Client: The target is the Putative TonB box-like protein.

Its sequence: MFYRHYKGNDYYVLGVVKQGVNPEKAKGYLSATHTETGHVQPVFLYENGFHANIDDSLILYIDTQGNYWLRPEEMFFEYVEVDGQSVRRFTPFNPRTMGGN

The starting minibinder: SLEEALDEFFEALARDGDRFSPEEIEMLRRIFTNLKKKFKAGGSSDPAPPFRLLDDDDDDPASQFKRFLAWLTQDILSQQ

Predicted complex (target, then binder):
């Protein structure tokens, strides 16, 4: 699903990353940057979905430059105050209607 | 080749005809074309590739990219 950050950048959400890694279920991994720590960490690819050795549920998303990101799920879906207004940090959109032109 | 892998990815997504609009495909193509560039080891101090399959004996970047996109196609299409 596509999301627009309140500063105007667009992203595609790949999925939710679950806590815990079972090596027997991992088919591969990708490396993503955690927005809050700045560290690059592995995200393991299961048959369906994503897992990592994490303390929190994370959103895995990709930017228009091809970079993978991890952000705490609560933070991804929270509201932020911008110029006295409460707005979503990330707003879902359909490119057909909102700038995919 | 990496470009063949990318073309196969979008052909697979298009077979599910109504899942993605043309505008959605255009955005995904922009995103994954840029991911492809990172996979070509375009940087001189390149880190490991953006992903790796754990039971894969093939170190060829195009094969790795193709297999990743195949996995991603299945994951995307299963999110119903």
């Amino acid at each position: 699903m596509f999301y627009r950050h309140y500063k105007g950048n667009d992203y595609y959400v790949l999925g939710v990353v679950k806590q815990g890694v079972n090596p027997e279920k991992a088919k591969g991994y990708l490396s993503a940057t955690h927005t809050e720590t700045g560290h690059v960490q592995p995200v393991f690819l299961y048959e369906n979905g994503f897992h990592a050795n994490i303390d929190d549920s994370l959103i895995l998303y990709i930017d228009t430059q091809g970079n993978y990101w991890l952000r705490p799920e609560e933070m991804f879906f929270e509201y932020v105050e911008v110029d006295g207004q409460s707005v979503r940090r990330f707003t879902p959109f359909n490119p057909r209607t909102m700038g995919g032109n | 080749s990496l470009e063949e892998a990318l073309d196969e990815f979008f052909e697979a997504l298009a077979r599910d005809g109504d899942r993605f609009s043309p505008e959605e495909i255009e955005m995904l193509r922009r995103i994954f074309t840029n991911l492809k560039k990172k996979f070509k080891a375009g940087g001189s101090s390149d880190p490991a590739p953006p992903f790796r399959l754990l039971d894969d004996d093939d170190d060829d970047p195009a094969s790795q990219f193709k297999r990743f996109l195949a996995w991603l196609t299945q994951d995307i299409l299963s999110q119903q």

Consultant: Every structure and binding outcome here is a computed prediction, with nothing measured.

Client: How does K38->V, in the binder's second helix, fare?

Consultant: It ranks far worse than the starting design, which remains the current lead. K38 lies against target G66 and N67 and hydrogen bonds to N67. Valine is short and has no polar tip to make that bond, a plausible cause, but the mutant cannot be placed reliably enough to describe its contacts.

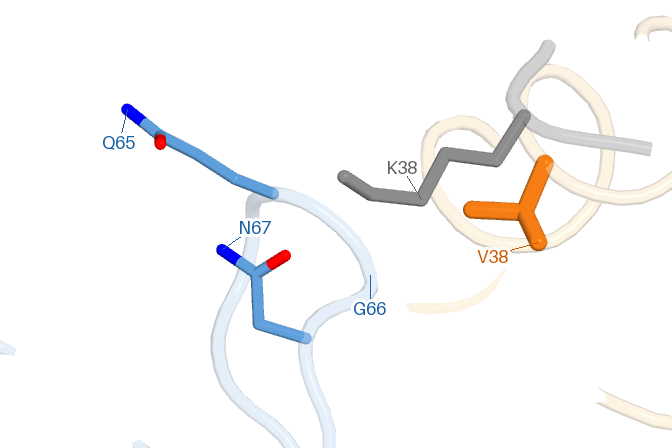
K38->V beside target Q65, G66 and N67, with the old side chain gray, the new one orange and target residues blue. Dashes in these pictures mark polar contacts in a single prediction; some don't hold up in repeat predictions, and the text doesn't count them.

Client: What about D75->I, in the third helix?

Consultant: The predicted effect is positive, and this mutant becomes the current lead. D75 only grazes target L14, G49 and F50, whereas isoleucine settles against N48 and F50. A branched hydrocarbon probably suits the aromatic ring of F50 better than a carboxylate, which prefers to stay in water.

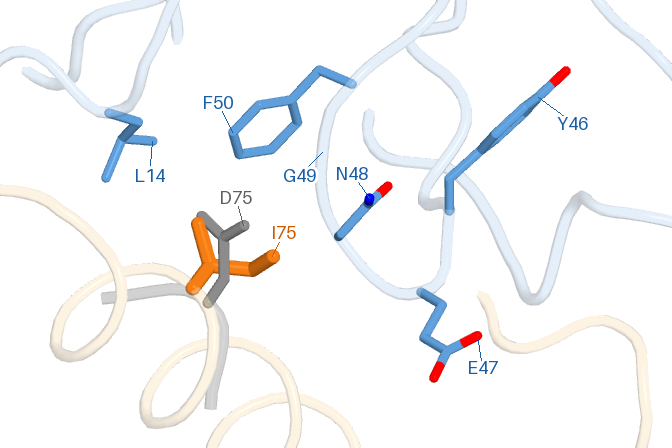
D75->I with target L14 and the stretch from Y46 to F50.

Client: And W71->F, one turn earlier in that helix?

Consultant: It is predicted to bind better and is carried forward. W71 contacts target L45, Y46 and F50, and hydrogen bonds to the Y46 backbone. Phenylalanine gives up Y46 but keeps L45 and F50, suggesting that nonpolar contact matters more here than that bond. Elsewhere, binder R30 reaches target T64, and binder P49 gains a backbone hydrogen bond with target S31.

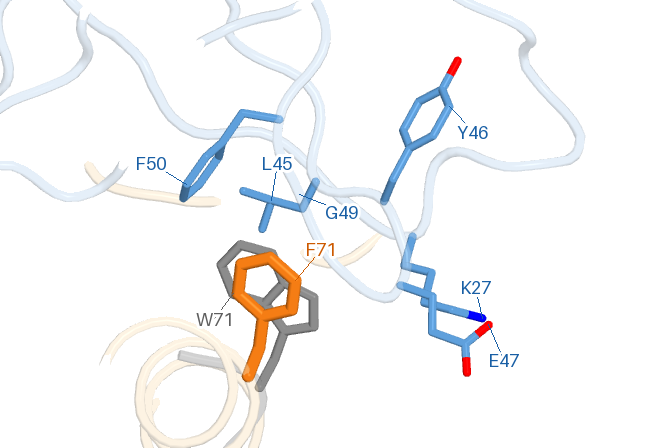
W71->F among target L45, Y46 and F50.

Client: What does E23->Y do in the second helix?

Consultant: Predicted binding is greatly reduced. E23 rests against target P95, while tyrosine meets F93 and M98 instead. Binder M27 loses target F93 and P95, and binder L35 loses target G66. The large ring may be winning its contacts at its neighbour's expense.

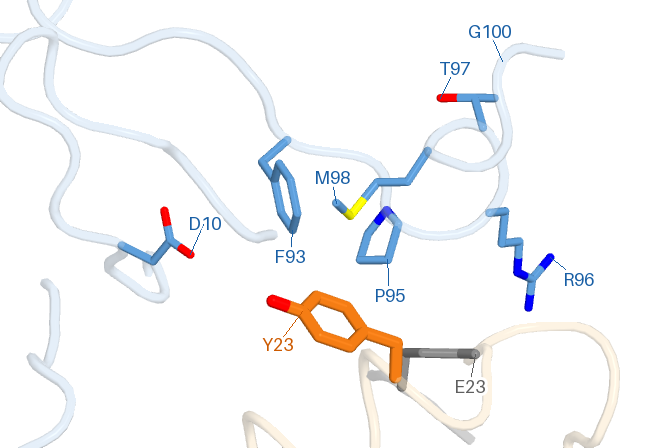
E23->Y near target F93, P95 and M98.

Client: Further along that helix, how does I31->L rank?

Consultant: It ranks worse. I31 sits against target I62 and T64; leucine keeps T64 but trades I62 for Y12. Some contacts appear elsewhere, but binder M27, R30 and L35 lose target D10, T64 and G66, respectively. Both side chains are nonpolar and equal in size, so shape seems to govern how this helix sits.

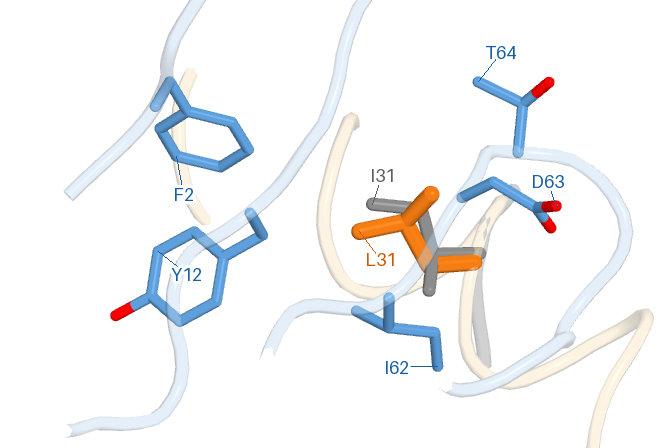
I31->L with target Y12, I62 and T64.

Client: And I31->Y at the same position?

Consultant: This is a poorer predicted binder than the current lead. Tyrosine keeps target I62 and T64, adds Y11, Y12 and D63, and hydrogen bonds to the D10 backbone. Amid other shifts, binder M27 loses target D10, binder F71 loses target L45, and binder P50 loses its bond to target Y68. Compact isoleucine may simply fit the surrounding interface better, despite touching less.

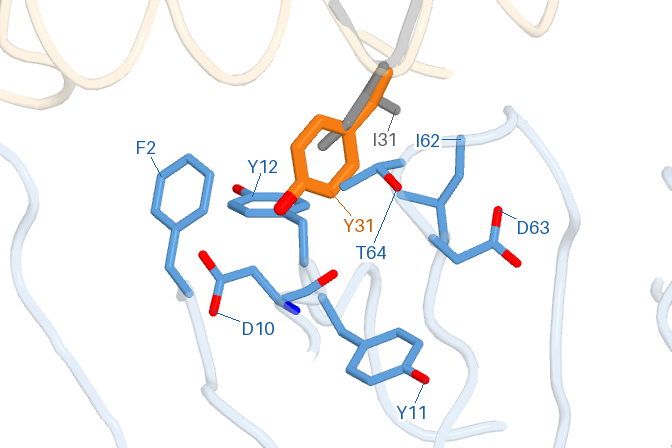
I31->Y with target D10 to Y12 and I62 to T64.

Client: What happens with S21->Q, in the loop before the second helix?

Consultant: The predicted effect is negative. Serine just brushes target R96, and glutamine reaches far enough to hydrogen bond with it. In a distant binder loop, R52 gains a bond to target Y29, but P49 loses target Y29 and S31, and P50 loses target Y68. Those losses may outweigh the gains, though the contacts do not show why they occur.

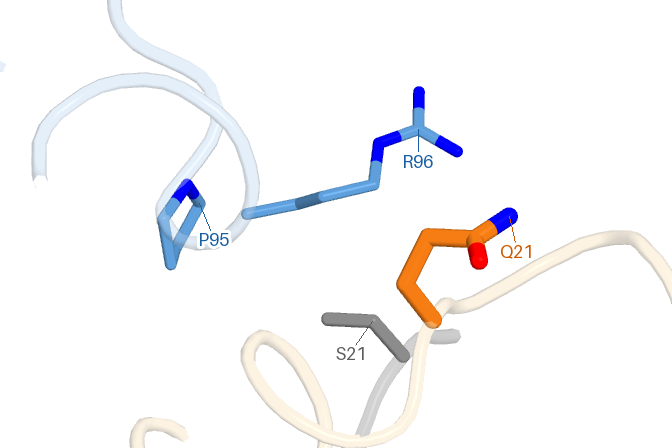
S21->Q beside target P95 and R96.

Client: How about L53->F, in the loop between the second and third helices?

Consultant: It is predicted to bind much worse. L53 makes only glancing contact with target K27 and G28, while phenylalanine presses against K27 and L45. Binder F51 and F68 pick up target L30, but binder P49 loses target Y29 and its hydrogen bonds with S31. The added bulk perhaps shifts the loop along the target strand.

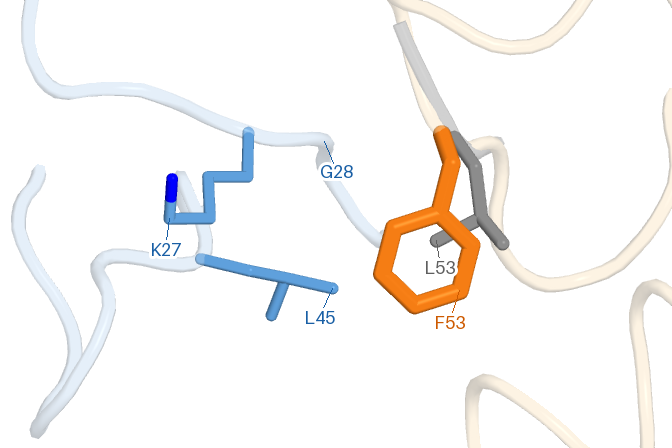
L53->F near target K27, G28 and L45.

Client: Back in the second helix, what about E23->M?

Consultant: That mutant ranks far worse. Methionine touches target P95 just as glutamate does, so the local contacts explain little. Binder F51 and F68 gain target L30, while binder R30 loses target T64 and binder P49 loses target Y29 and its backbone pairing with S31. Tyrosine and methionine both remove a negative charge, which may be the shared problem.

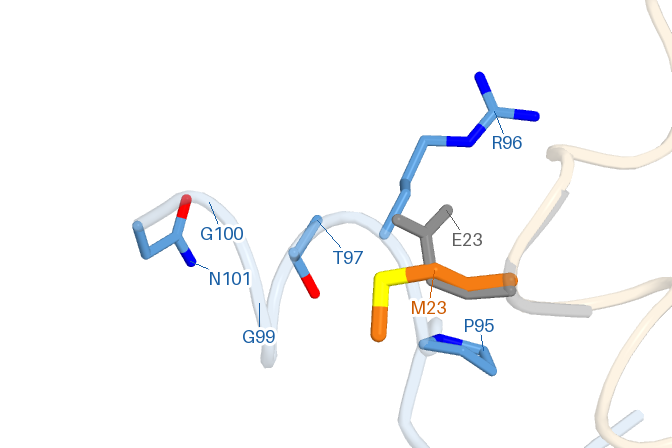
E23->M near target P95, R96 and T97.

Client: What comes of combining R19->G and L54->F, both in loops, with M27->I in the second helix?

Consultant: Predicted binding is improved, and all three replacements enter the current lead. Position 19 has no lasting target contact before or after. I27 keeps methionine's contacts with target F2, D10 and F93, but not P95. F54 retains leucine's contacts with target A26 through Y29 and the backbone bond with K27, and its larger ring also reaches F44.

Meanwhile, binder F20 meets target F2. Binder E23 and E24 leave target P95, and E23 now touches F93 and forms a salt bridge with R4. These gains could all help, but no single replacement can be credited.

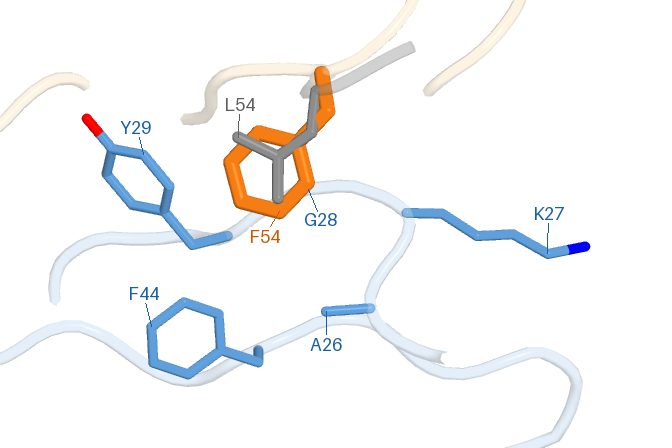
L54->F with target A26 to Y29 and F44.

Client: What about Q79->W, at the end of the third helix?

Consultant: The predicted effect is strongly negative. Q79 hydrogen bonds to the backbone of target M1, V13 and L14, and both touches and bonds to Y12. Tryptophan merely leans on M1. Glutamine's slim amide can donate and accept hydrogen bonds, a combination that this stretch of backbone appears to need and a bulky indole cannot supply.

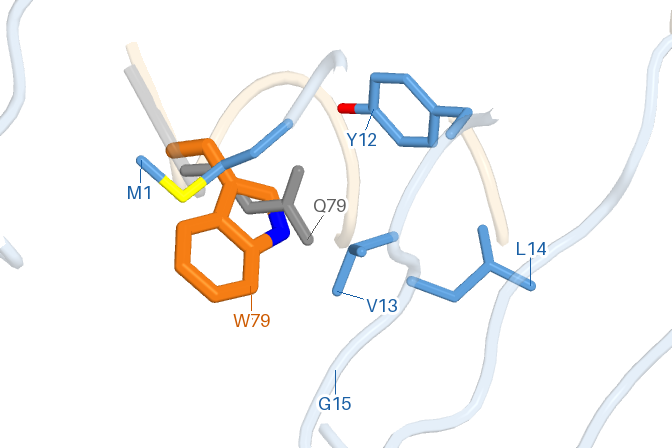
Q79->W with target M1, Y12, V13 and L14.

Client: And F68->L, earlier in that helix?

Consultant: It is a much poorer predicted binder. Binder F68 rests on target L45, whereas leucine only skims target Y68. Other binder residues pick up target L45 and L14, but binder P49 and P50 lose hydrogen bonds to target S31 and Y68. The ring probably fills space that helps position the nearby loop.

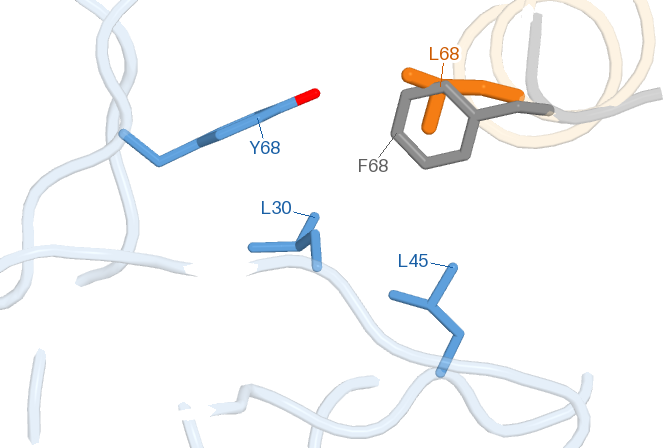
Binder F68->L among target L30, L45 and Y68.

Client: How does F71->E, also in the third helix, compare?

Consultant: It ranks far worse. Phenylalanine covers target L45 and F50; glutamate leaves both and touches K27, with no salt bridge evident. Binder E23 also loses its salt bridge with target R4. Since tryptophan and phenylalanine both reach this nonpolar patch, a charged side chain looks ill suited to it.

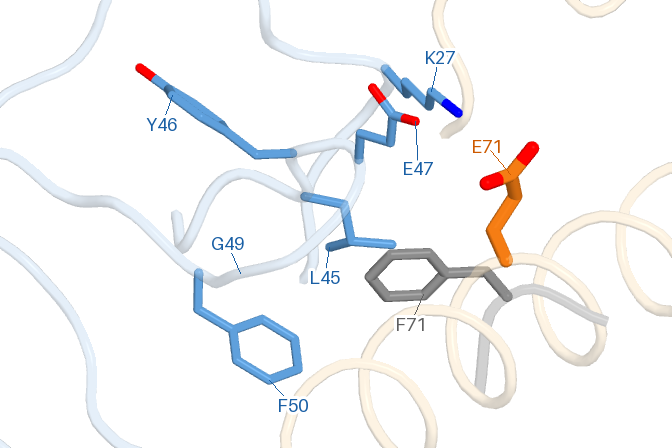
F71->E near target K27, L45 and F50.

Client: What does L35->M do in the second helix?

Consultant: Predicted binding is sharply reduced. Leucine touches target G66 and Y68, and methionine keeps only Y68. Binder K38 also loses its contact and hydrogen bond with target G66, and binder P49 loses target Y29. Leucine's forked end may seat the helix against this strand better than a flexible, unbranched chain.

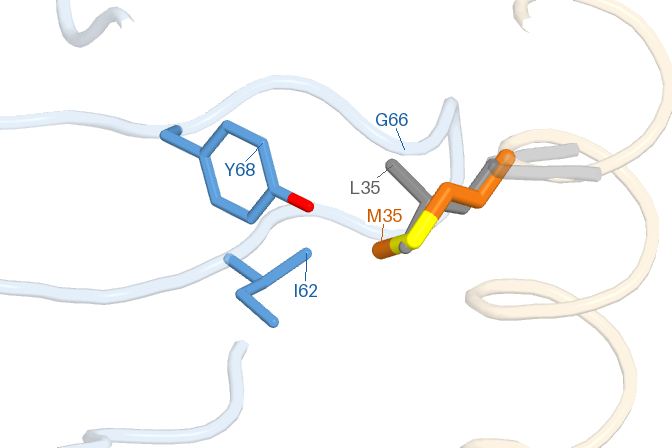
L35->M with target I62, G66 and Y68.

Client: Suppose the loop replacements F20->W and R52->H come with L28->V in the second helix?

Consultant: That mutant is predicted to bind worse. W20 still touches target F2, and H52 preserves arginine's contact and backbone bond with target Y29. The shorter V28 keeps target F2 but loses Y12. Binder Q79 also stops resting against Y12, and binder P49 loses target Y29 and a bond to S31. Poorer coverage of Y12 is a possible cause, but the three effects cannot be separated.

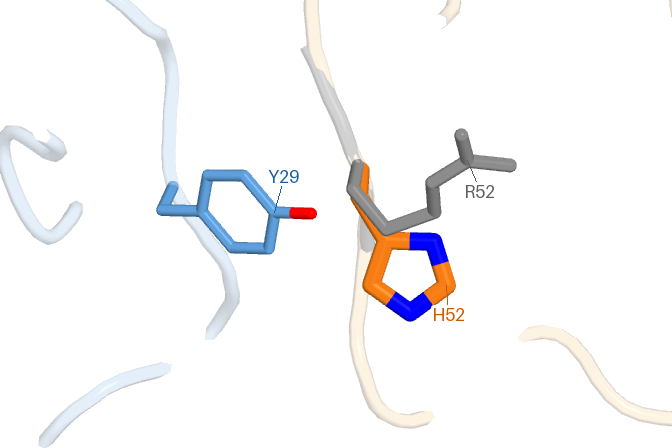
R52->H beside target Y29.

Client: And P49->F and L53->I in the long loop, together with F68->Y in the third helix?

Consultant: The combination ranks worse. F49 keeps a hydrogen bond to target S31 but loses proline's Y29 contact, and the backbone pairing with S31 passes to binder P50. I53, like leucine, hardly engages the target. The new tyrosine keeps target L45 and adds contact and a hydrogen bond with target Y68, while binder P50 loses its bond to that residue. Losing proline's rigidity may matter, though this mutant does not isolate it.

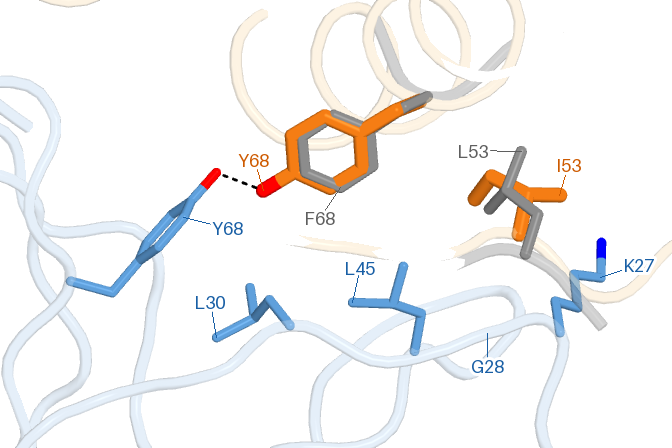
Binder F68->Y and L53->I with target K27, G28, L30, L45 and Y68.

Client: What about A48->N in the same loop?

Consultant: Predicted binding is essentially unchanged, so the current lead keeps alanine. A48 lies at the fringe of target S31 and V40, and asparagine makes fuller contact with V40. A polar amide against a nonpolar valine probably adds little.

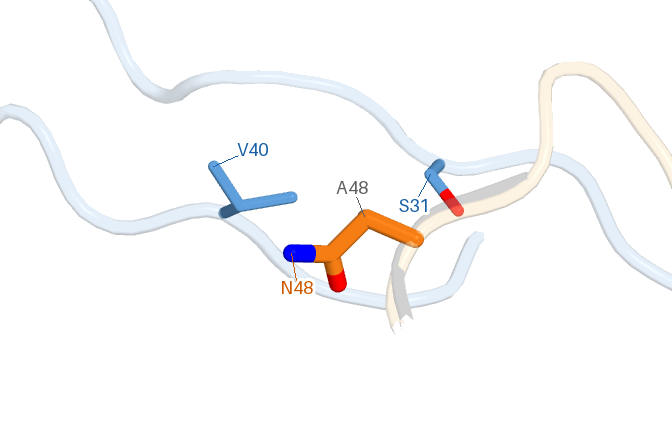
A48->N beside target S31 and V40.

Client: How does E23->V fare in the second helix?

Consultant: The predicted effect is negative. In the current lead, E23 pairs with target R4 and lies against F93, whereas valine holds no consistent target contact. The binder's long loop also rearranges its contacts. The lost salt bridge is a likely cause here, and the value of a negative charge would fit the tyrosine and methionine results too, although those come from a lead without that bridge.

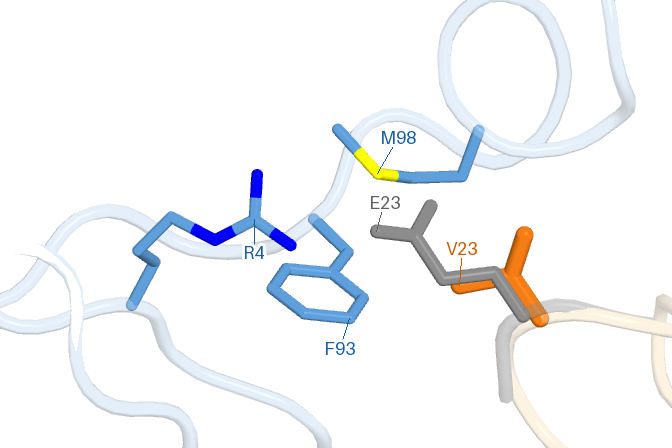
E23->V near target R4, F93 and M98.

Client: Which design is best overall?

Consultant: The one carrying R19->G, M27->I, L54->F, W71->F and D75->I. It ranks far better than the start, and its interface is predicted with confidence.

Its sequence: SLEEALDEFFEALARDGDGFSPEEIEILRRIFTNLKKKFKAGGSSDPAPPFRLFDDDDDDPASQFKRFLAFLTQIILSQQ

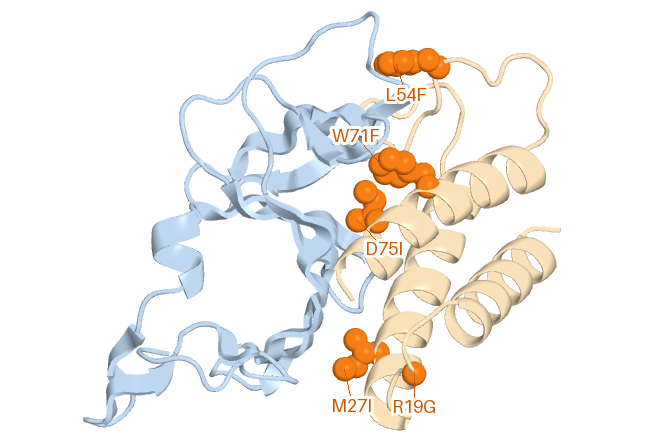
The whole final complex, with the target pale blue, the binder pale orange and side chains that differ from the start as orange spheres.

Client: So what does this target want from a binder?

Consultant: Along the binder's second helix, the predictions favor branched nonpolar side chains flanked by charged ones. I27 and L28 cover target F2, I31 fits target I62 and T64, and L35 meets target G66 and Y68. On either side, E23 pairs with target R4 and K38 hydrogen bonds to target G66 and N67.

In the long loop, they favor backbone pairing from binder P49, R52 and F54 to target S31, Y29 and K27, with the F54 ring reaching target F44. In the third helix, they favor phenylalanine at 68 and 71 and isoleucine at 75 over the target's L45 and F50 patch, plus the amide of Q79 against the backbone of target M1, V13 and L14.

They argue against making positions 23, 38 or 79 nonpolar, putting an acid on the L45 and F50 patch, enlarging L53 or shrinking F68. Even conservative replacements at 31 and 35 reduce predicted binding, and a new local contact is often a poor trade when the loop's backbone bonds are lost with it.